The target is a response regulator from an unclassified Virgibacillus, or possibly one domain of it: MQKKILVVDDQAGIRLLLTDLFTSKGYHVTTATTGKEALDIINTNPFHLIIVDYRLPIFNGTEILDQLHQNEREIPAFLMSGFEESIREEAAQYSQVKAVLTKPFDVEEMVELVKSVIG

The starting binder is an antibody Fv: VH: DVQLVESGGGLVQPGGSRKLSCAASGFKVRPYRMHWVRQAPEMGLEWVAYIHGDGGFSYYGDTVKGRFTISRDNPKNTLFLQMTSLRSEDTAMYYCARFTFTSDEDNYGKSYWGQGTSVTVSS VL: NIMLTQSPSSLAVSAGERVTMSCKSTQSLLNEVFDINVLAWYQQKPGQSPKLLIYWGSKRASGVPDRFTGSGSGTDFTLTINSVQPEDLAVYYCHQFFRQSTFGGGTKLEIK

Here is the predicted structure of the unmutated complex.
């Protein structure tokens, strides 16, 4: 069965890049621009991985992860950031976070990380 | 010169309600995750709830879920805990706290607690 | 839920002595992805609110004397006070926030 990825980022360029990349690798990709949109989508659709920007409008990406945990919908997650070290210690508090992705992305590394988590 | 000051405690009967306040000074609460922690007499610490900085989401300990509501008033720099359906086991000192393990370098490795406000649930 | 068990429940020592106390978790608190233990130690002096001593298992909080040392990883953690001072009379709690936040039952330190 095709694996499903949700990408949450308010920057259209990032959403397009990751959609093109992972669709080309055989994944189904859905995007969201806000944390509320992402939670609404997850509430009605299953996903195998969420890739979420740490800095979103209104609230940061870890708020999404807290809500998923609280609603018993814990999904493996990657957090995207430009400052891996500063977000790394915060991310460590969330067991569903499997990686922090530093912008600009290493495309080959990202594909390998996704494959290692969801196949 | 960070301070957190809790208020609103007191004696309340079982089944009753009580709203606690936490007034912050020396920093703006808005960007920070804020917590309530309680301590029953002669007992250890029990985490109660937290609320995210923009007030969108909150999370509760199992013993209070469904009965307590955490909220905030960012313009007034104040955090609240609305307690309902109170039980004798809710008798405790209630602390407001900021557990600051964030990327904000000025607050890295720091934690702030108020002095507490006492709630007694008794017939 | 992750449960934390502290031992001993209490102890009494003379000033200048070395003290160790234990915190054991029912599940690993090590986030292996980031190599970070999601555990803190707090000091609560009589009549006072808790004060952070150690975070991430071993990092000393701001303003904490270097006689306080956190060590351990995974499920077993230790707080050490190298040369106990009279002002160290307190209850010491470990605190995990890897999942649902929980506190240990505390270790009461008394000075003879």
């Amino acid at each position: 069965m095709q694996k499903k990825i949700l990408v949450v980022d308010d920057q259209a360029g990032i959403r397009l890049l990751l959609t093109d990349l992972f669709t080309s690798k055989g994944y189904h990709v859905t995007t969201a621009t806000t944390g509320k949109e992402a939670l609404d989508i997850i509430n009605t659709n299953p996903f195998h991985l969420i890739i979420v920007d740490y800095r979103l409008p209104i609230f940061n990406g870890t708020e999404i992860l807290d809500q998923l945990h609280q609603n018993e919908r814990e999904i493996p997650a990657f957090l995207m950031s430009g400052f891996e070290e500063s977000i790394r210690e915060e991310a460590a508090q969330y067991s569903q976070v499997k990686a922090v992705l530093t912008k600009p992305f290493d495309v080959e590394e990202m594909v390998e990380l996704v494959k290692s988590v969801i196949g | 010169d960070v301070q957190l000051v809790e208020s609103g405690g007191g004696l309340v009967q079982p089944g009753g309600s009580r709203k606690l306040s936490c007034a912050a000074s020396g920093f703006k609460v808005r960007p920070y995750r804020m917590h309530w922690v309680r301590q029953a007499p002669e007992m250890g610490l029990e985490w109660v709830a937290y609320i995210h900085g923009d007030g969108g989401f909150s999370y509760y300990g199992d013993t209070v879920k469904g009965r307590f509501t955490i909220s905030r008033d960012n313009p007034k720099n104040t955090l609240f805990l609305q307690m309902t359906s109170l039980r004798s086991e809710d008798t405790a000192m209630y602390y407001c706290a900021r557990f600051t393990f964030t990327s904000d370098e000025d607050n890295y490795g720091k934690s702030y607690w108020g002095q507490g406000t006492s709630v007694t649930v008794s017939s | 839920n992750i449960m934390l068990t502290q031992s001993p429940s209490s102890l009494a020592v003379s000033a200048g002595e070395r003290v160790t106390m234990s915190c054991k978790s029912t599940q690993s608190l090590l986030n292996e992805v980031f190599d970070i233990n999601v555990l803190a130690w707090y000091q609560q002096k009589p009549g006072q609110s808790p004060k952070l001593l150690i975070y991430w298992g071993s990092k000393r909080a701001s303003g904490v004397p270097d006689r306080f040392t956190g060590s351990g990883s995974g499920t077993d953690f230790t707080l050490t006070i190298n040369s106990v001072q009279p002002e160290d009379l307190a209850v010491y709690y470990c605190h995990q926030f890897f999942r649902q936040s929980t506190f240990g039952g505390g270790t009461k330190l008394e000075i003879k």

Residues are numbered sequentially along each chain, not by an antibody scheme. Every structure and outcome here comes from prediction, with no assay behind it.

The site spans two target helices and their neighboring loops. On one helix, target Asp66 pairs with heavy-chain Arg33 and hydrogen-bonds to heavy-chain Tyr50 and His52, while heavy-chain Phe57 lies against target Phe59, Glu63 and Gln67. The light chain covers the other helix, around target Arg88 to Gln93, and the stretch that follows it to Val100. Each step mutates the parent, meaning the best design so far, and is compared with it.

## Step 1: heavy-chain Arg33Ser

With Arg33Ser in CDR-H1, the prediction comes out about level. Arginine forms a salt bridge with target Asp66 and a hydrogen bond to Tyr94, whereas the short serine holds no steady contact. The antibody also settles into a different pose, so the tie does not show that these bonds are dispensable in the original one. The parent stays.

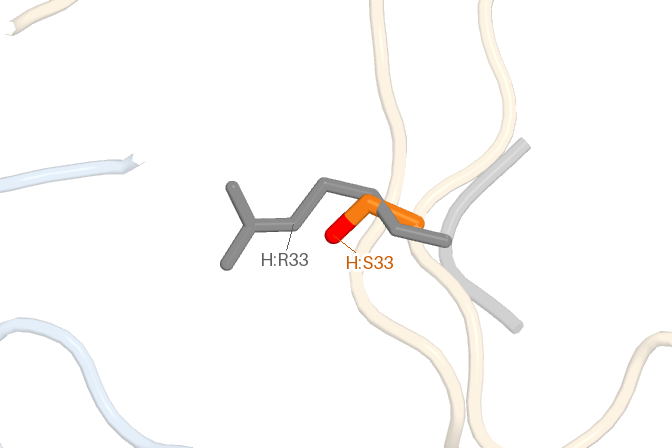
Heavy-chain Arg33Ser, with the old binder laid onto the new pose, the old side chain gray and the new one orange; target residues, blue in these close-ups, are too distant to be drawn. Only one of the repeated predictions is pictured each time, with dashes for its possible hydrogen bonds; some don't hold up in repeat predictions, and the text doesn't count them.

## Step 2: heavy-chain Tyr50Asp/Phe57Ser/Ser58Thr

Tyr50Asp/Phe57Ser/Ser58Thr in CDR-H2 leaves the modelled interface about as good as before. Position 50 loses its hydrogen bond to target Asp66. Ser57 gives up the phenylalanine's packing but bonds to Asp66 itself, and the Thr58 backbone now bonds to target Gln70. Gains may offset losses, though the individual effects cannot be separated. None is kept.

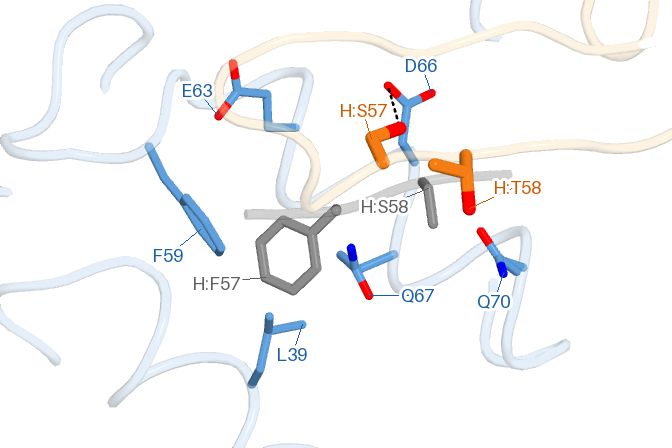
Heavy-chain Phe57Ser/Ser58Thr with target Phe59, Glu63, Asp66, Gln67 and Gln70.

## Step 3: heavy-chain Gly56Ala

Gly56Ala, also in CDR-H2, makes no real difference to the prediction. Glycine only grazes target Glu63, while alanine's methyl group rests against target Phe59. Hydrogen bonds appear elsewhere too, but bring no net benefit, and glycine remains.

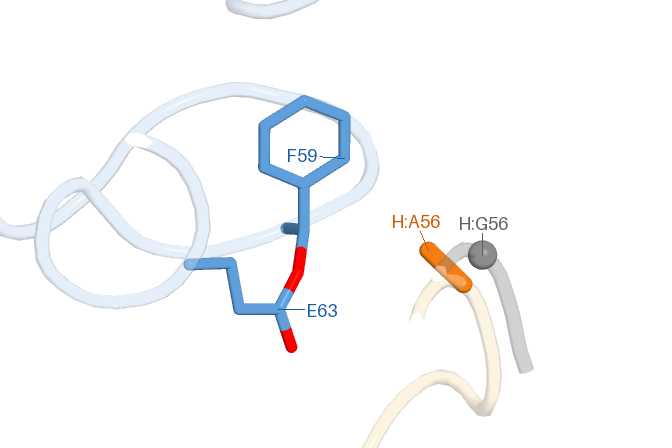
Heavy-chain Gly56Ala with target Phe59 and Glu63.

## Step 4: heavy-chain Asp54Glu

Asp54Glu comes out ahead in the prediction. This CDR-H2 position lies at the rim of the interface: aspartate brushes target Ile58 and Phe59, and glutamate, with the same charge and an extra methylene, brushes only Ile58. The contacts do not explain the gain. Glu54 joins the parent.

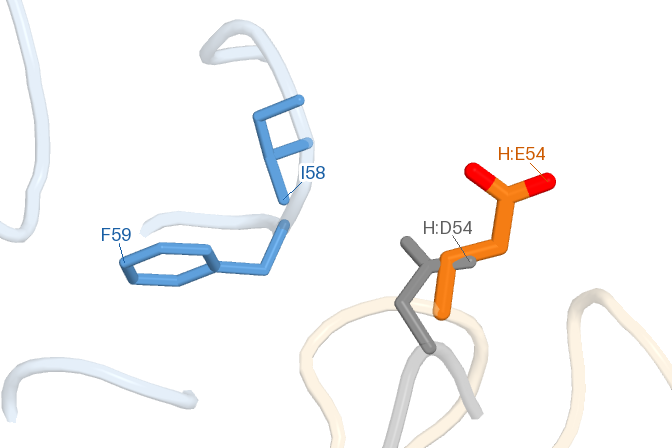
Heavy-chain Asp54Glu with target Ile58 and Phe59.

## Step 5: light-chain Asn31Thr

With Asn31Thr in CDR-L1, the modelled interface deteriorates sharply. Asparagine both packs against target Ala92 and hydrogen-bonds to its backbone; threonine keeps only the packing. The salt bridge from heavy-chain Arg33 to target Asp66 also disappears, as does the contact of light-chain Phe98 with target Ser95. Threonine's shorter, branched side chain probably cannot reach the target backbone, which may unsettle the wider interface. Asn31 stays.

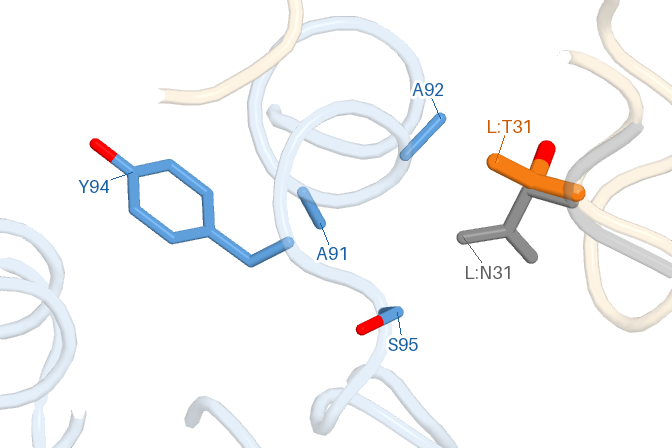
Light-chain Asn31Thr with target Ala91, Ala92, Tyr94 and Ser95.

## Step 6: light-chain Ile36Leu

The mutation Ile36Leu, in the same loop, makes the modelled interaction stronger. Isoleucine touches target Glu89 and Ala92, and leucine only Ala92, but the neighbors gain. Light-chain Trp56 now packs against Ala92, and heavy-chain Ser103 trades its contact with target Ser86 for hydrogen bonds to Glu89. Moving the branch point outward may let the surrounding residues fit the helix better. Leu36 is carried forward.

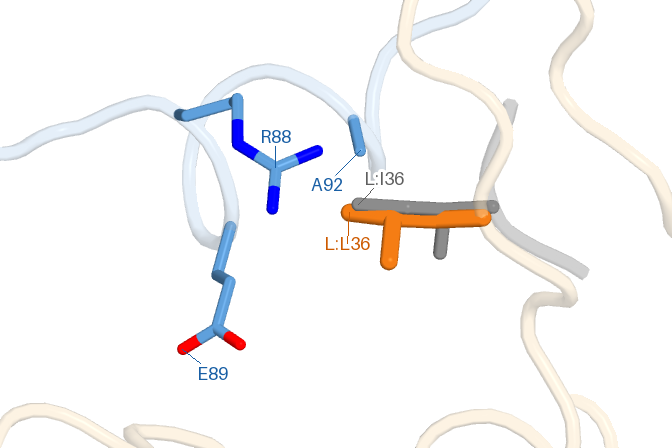
Light-chain Ile36Leu with target Arg88, Glu89 and Ala92.

## Step 7: heavy-chain His52Arg

His52Arg in CDR-H2 improves the modelled interface. Histidine packs against target Thr62, Glu63 and Asp66 and hydrogen-bonds to Asp66. Arginine forms salt bridges with target Glu63, Asp66 and Glu90, plus hydrogen bonds to Asn60, Thr62 and Tyr94. A long, positively charged side chain appears well suited to this acidic patch, where it can link both helices. CDR-H3 also gains contacts with target Glu89 and Glu90. Arg52 enters the parent.

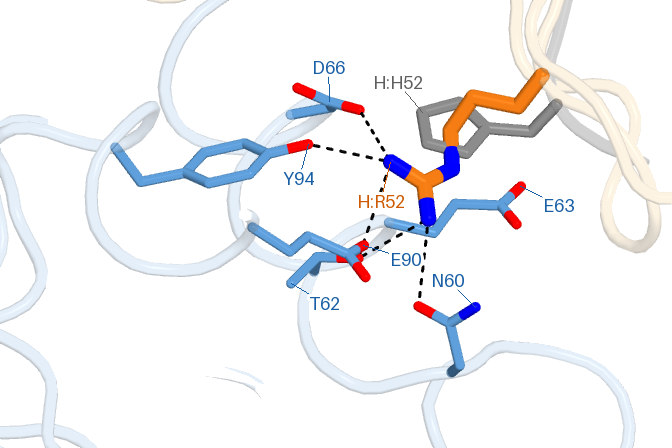
Heavy-chain His52Arg with target Asn60, Thr62, Glu63, Asp66, Glu90 and Tyr94.

## Step 8: heavy-chain Thr102Asn

After Thr102Asn in CDR-H3, the prediction is essentially unchanged. Threonine lies against target Glu89 and Glu90, while asparagine keeps the Glu90 contact and hydrogen-bonds to Glu90 and Gln93. New bonds between exposed polar groups may do little more than replace bonds to water. Thr102 is retained.

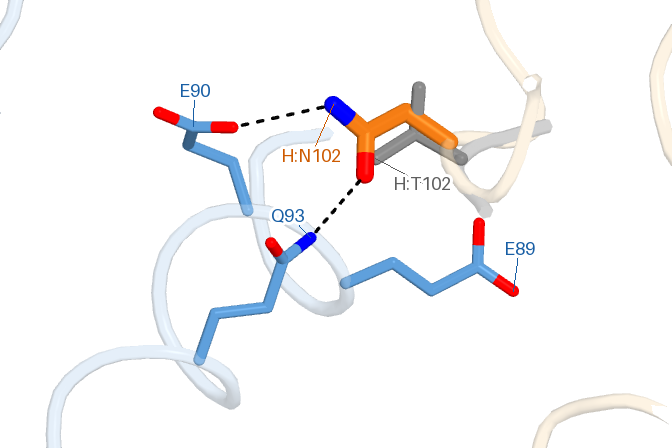
Heavy-chain Thr102Asn with target Glu89, Glu90 and Gln93.

## Step 9: heavy-chain Thr100Asp/Thr102Lys, light-chain Arg99Gln

Heavy-chain Thr100Asp/Thr102Lys in CDR-H3, together with light-chain Arg99Gln in CDR-L3, ties with the parent in the prediction. Position 100 has no steady target contact either way. Lys102 only skims target Glu89, losing threonine's packing, and heavy-chain Tyr108 loses its bond to that glutamate.

Light-chain Gln99 gives up arginine's salt bridge with target Glu74 and its bond to Ser95, but bonds to Gln96 and the Leu65 backbone. It retains the packing against target His69 and the backbone-to-backbone bond with Gln93. The set is not adopted.

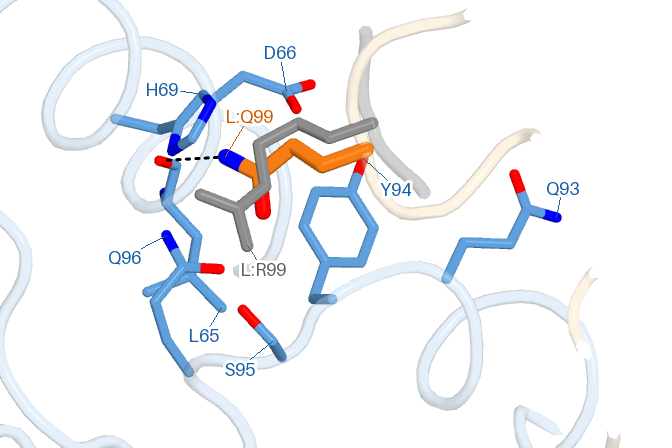
Light-chain Arg99Gln with target Leu65, Asp66, His69, Gln93, Tyr94, Ser95 and Gln96.

## Step 10: light-chain Arg99Lys

Arg99Lys comes out neither ahead nor behind in the prediction. Despite keeping the charge, lysine preserves only the packing against target His69, and the links to Glu74, Gln93 and Ser95 go. Those links seem to add little, although shifting CDR-H2 contacts could compensate. The parent is unchanged.

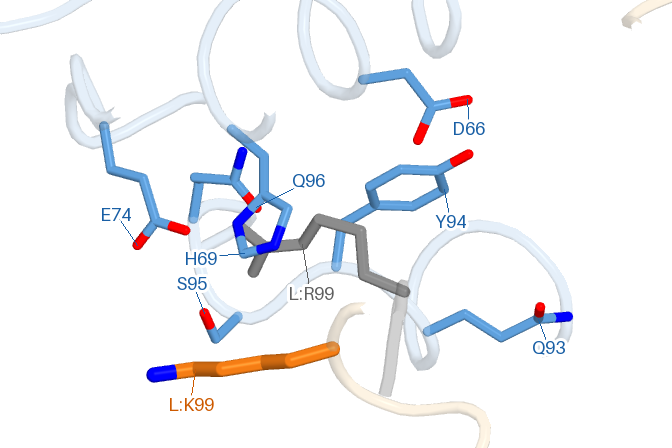
Light-chain Arg99Lys with target His69, Glu74, Gln93 and Ser95 among the residues drawn.

## Step 11: light-chain Phe34Trp

Phe34Trp in CDR-L1 comes out far behind in the prediction. Both rings pack against target Arg88, Ala91, Ala92, Val97 and Val100, a largely nonpolar patch. With tryptophan, however, the backbone at position 34 no longer hydrogen-bonds to Arg88, and light-chain Arg99 loses its backbone bond to target Gln93. The larger ring may push the loop out of place, so touching the same residues need not mean fitting equally well. Phe34 stays.

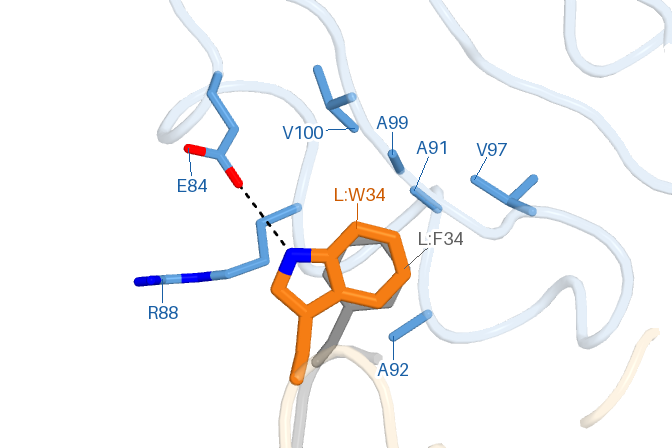
Light-chain Phe34Trp with target Arg88, Ala91, Ala92, Val97 and Val100 among the residues drawn.

## Step 12: light-chain Arg99Ser

With Arg99Ser, the modelled interaction holds steady. Serine loses the contacts with target His69, Glu74 and Ser95, but keeps the backbone bond to Gln93, hydrogen-bonds to Asp66 and touches Tyr94. This position evidently needs neither length nor charge, perhaps because it has several alternative partners. Serine is not carried forward.

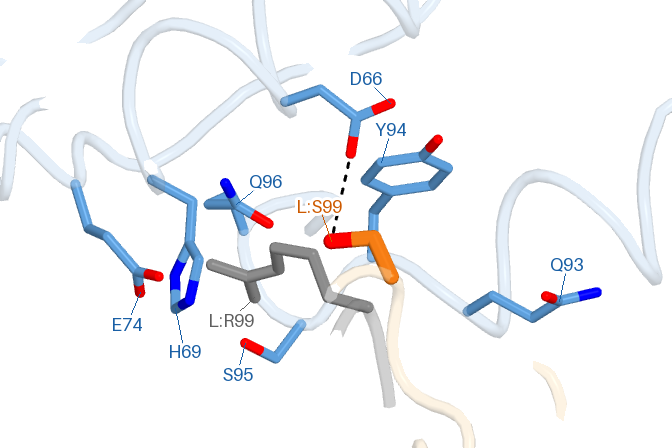
Light-chain Arg99Ser with target Asp66, His69, Glu74, Gln93, Tyr94, Ser95 and Gln96.

## Step 13: heavy-chain Thr102Lys, light-chain Asn31Gln/Arg99Gln

When heavy-chain Thr102Lys is combined with light-chain Asn31Gln/Arg99Gln, the modelled interface improves. Lys102 now preserves the packing against target Glu89 and Glu90 and adds a salt bridge to Glu90. Gln31 still touches target Ala92, but hydrogen-bonds to the backbone of Tyr94 and Val97 instead. Gln99 keeps the contacts with target His69 and Gln93 while dropping those with Glu74 and Ser95.

Lys102 and Gln99 also appear in the tie at step 9, so it is tempting to credit Gln31. That step includes heavy-chain Asp100, however, which might mask a benefit by repelling the acidic helix. The gain therefore belongs to the combination, and all three mutations are kept.

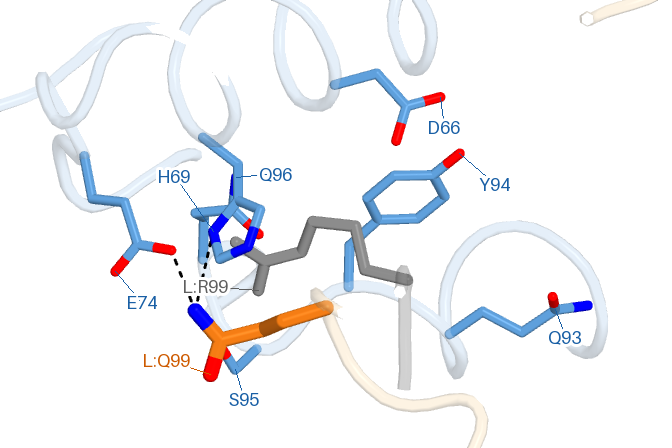
Light-chain Arg99Gln with target His69, Glu74, Gln93 and Ser95 among the residues drawn.

## Step 14: heavy-chain Phe57Tyr

Phe57Tyr in CDR-H2 leaves the prediction about where it was. Tyrosine covers the same target residues, Phe59, Glu63 and Gln67, and its backbone gains a bond to Glu63, while heavy-chain Lys102 loses contact with target Glu89. The added hydroxyl seems to be tolerated without helping. Phe57 remains.

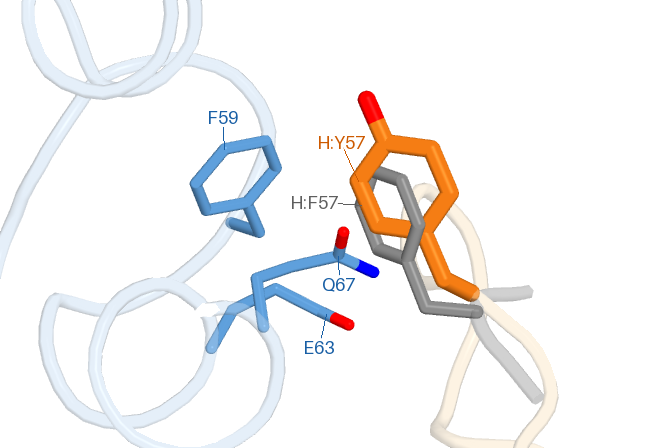
Heavy-chain Phe57Tyr with target Phe59, Glu63 and Gln67.

## Step 15: heavy-chain Ser103Pro

Ser103Pro in CDR-H3 has no appreciable effect on the modelled interface. Serine bonds to target Glu89 through both its side chain and its backbone. Proline has neither a hydroxyl nor a backbone NH and simply packs there. Packing or a stiffer loop may make up for the lost bonds. Ser103 is retained.

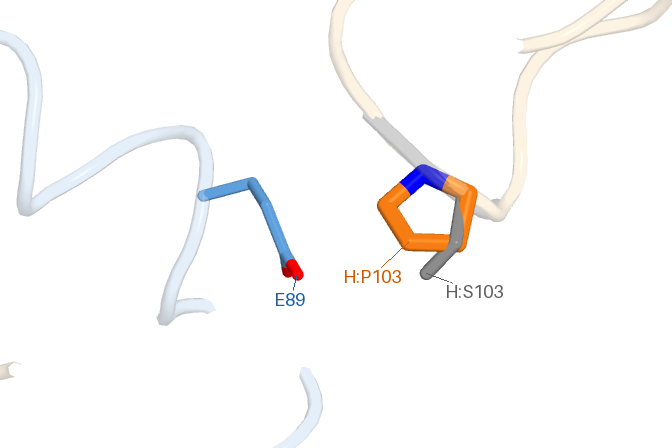
Heavy-chain Ser103Pro with target Glu89.

## What the predictions favor

The best design is the one from step 13, carrying heavy-chain His52Arg/Asp54Glu/Thr102Lys and light-chain Asn31Gln/Ile36Leu/Arg99Gln. Its interface is confidently predicted, and it comes out far ahead of the start in the prediction.

Its sequence is: VH: DVQLVESGGGLVQPGGSRKLSCAASGFKVRPYRMHWVRQAPEMGLEWVAYIRGEGGFSYYGDTVKGRFTISRDNPKNTLFLQMTSLRSEDTAMYYCARFTFKSDEDNYGKSYWGQGTSVTVSS VL: NIMLTQSPSSLAVSAGERVTMSCKSTQSLLQEVFDLNVLAWYQQKPGQSPKLLIYWGSKRASGVPDRFTGSGSGTDFTLTINSVQPEDLAVYYCHQFFQQSTFGGGTKLEIK

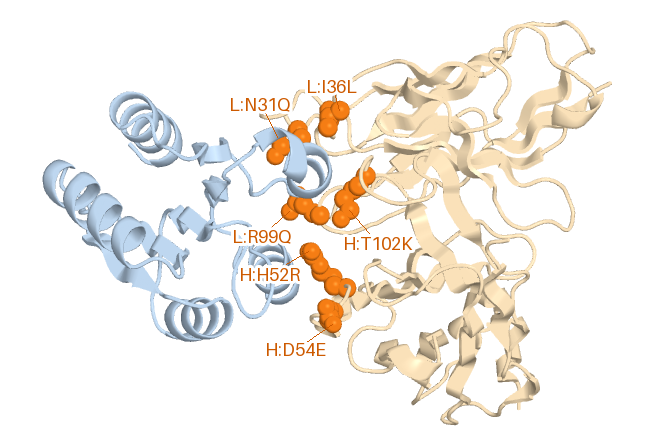
The whole final complex, with the target pale blue, the binder pale orange and the side chains that differ from the start as orange spheres.

On the heavy-chain side, the predictions favor positive charge facing target Glu63, Asp66 and Glu90. Arginine at heavy-chain 52 has the clearest support. Heavy-chain Arg33 and Lys102 also pair with Glu90, though neither is shown to help by itself. Glutamate is preferred to aspartate at heavy-chain 54, for reasons that remain unclear.

On the light-chain side, they favor a close fit around target Arg88 to Val100: phenylalanine at 34 on the nonpolar patch, leucine at 36 against target Ala92, and an amide at 31 that reaches the target backbone, either asparagine or, in the final combination, glutamine. Light-chain 99 and heavy-chain 56, 57, 102 and 103 are more forgiving, and extra polar contacts there do not reliably help.

The changes to avoid both lie in CDR-L1: enlarging light-chain 34 to tryptophan and replacing the amide at light-chain 31 with threonine. Each loses a hydrogen bond involving backbone atoms, and each makes the modelled interaction much weaker.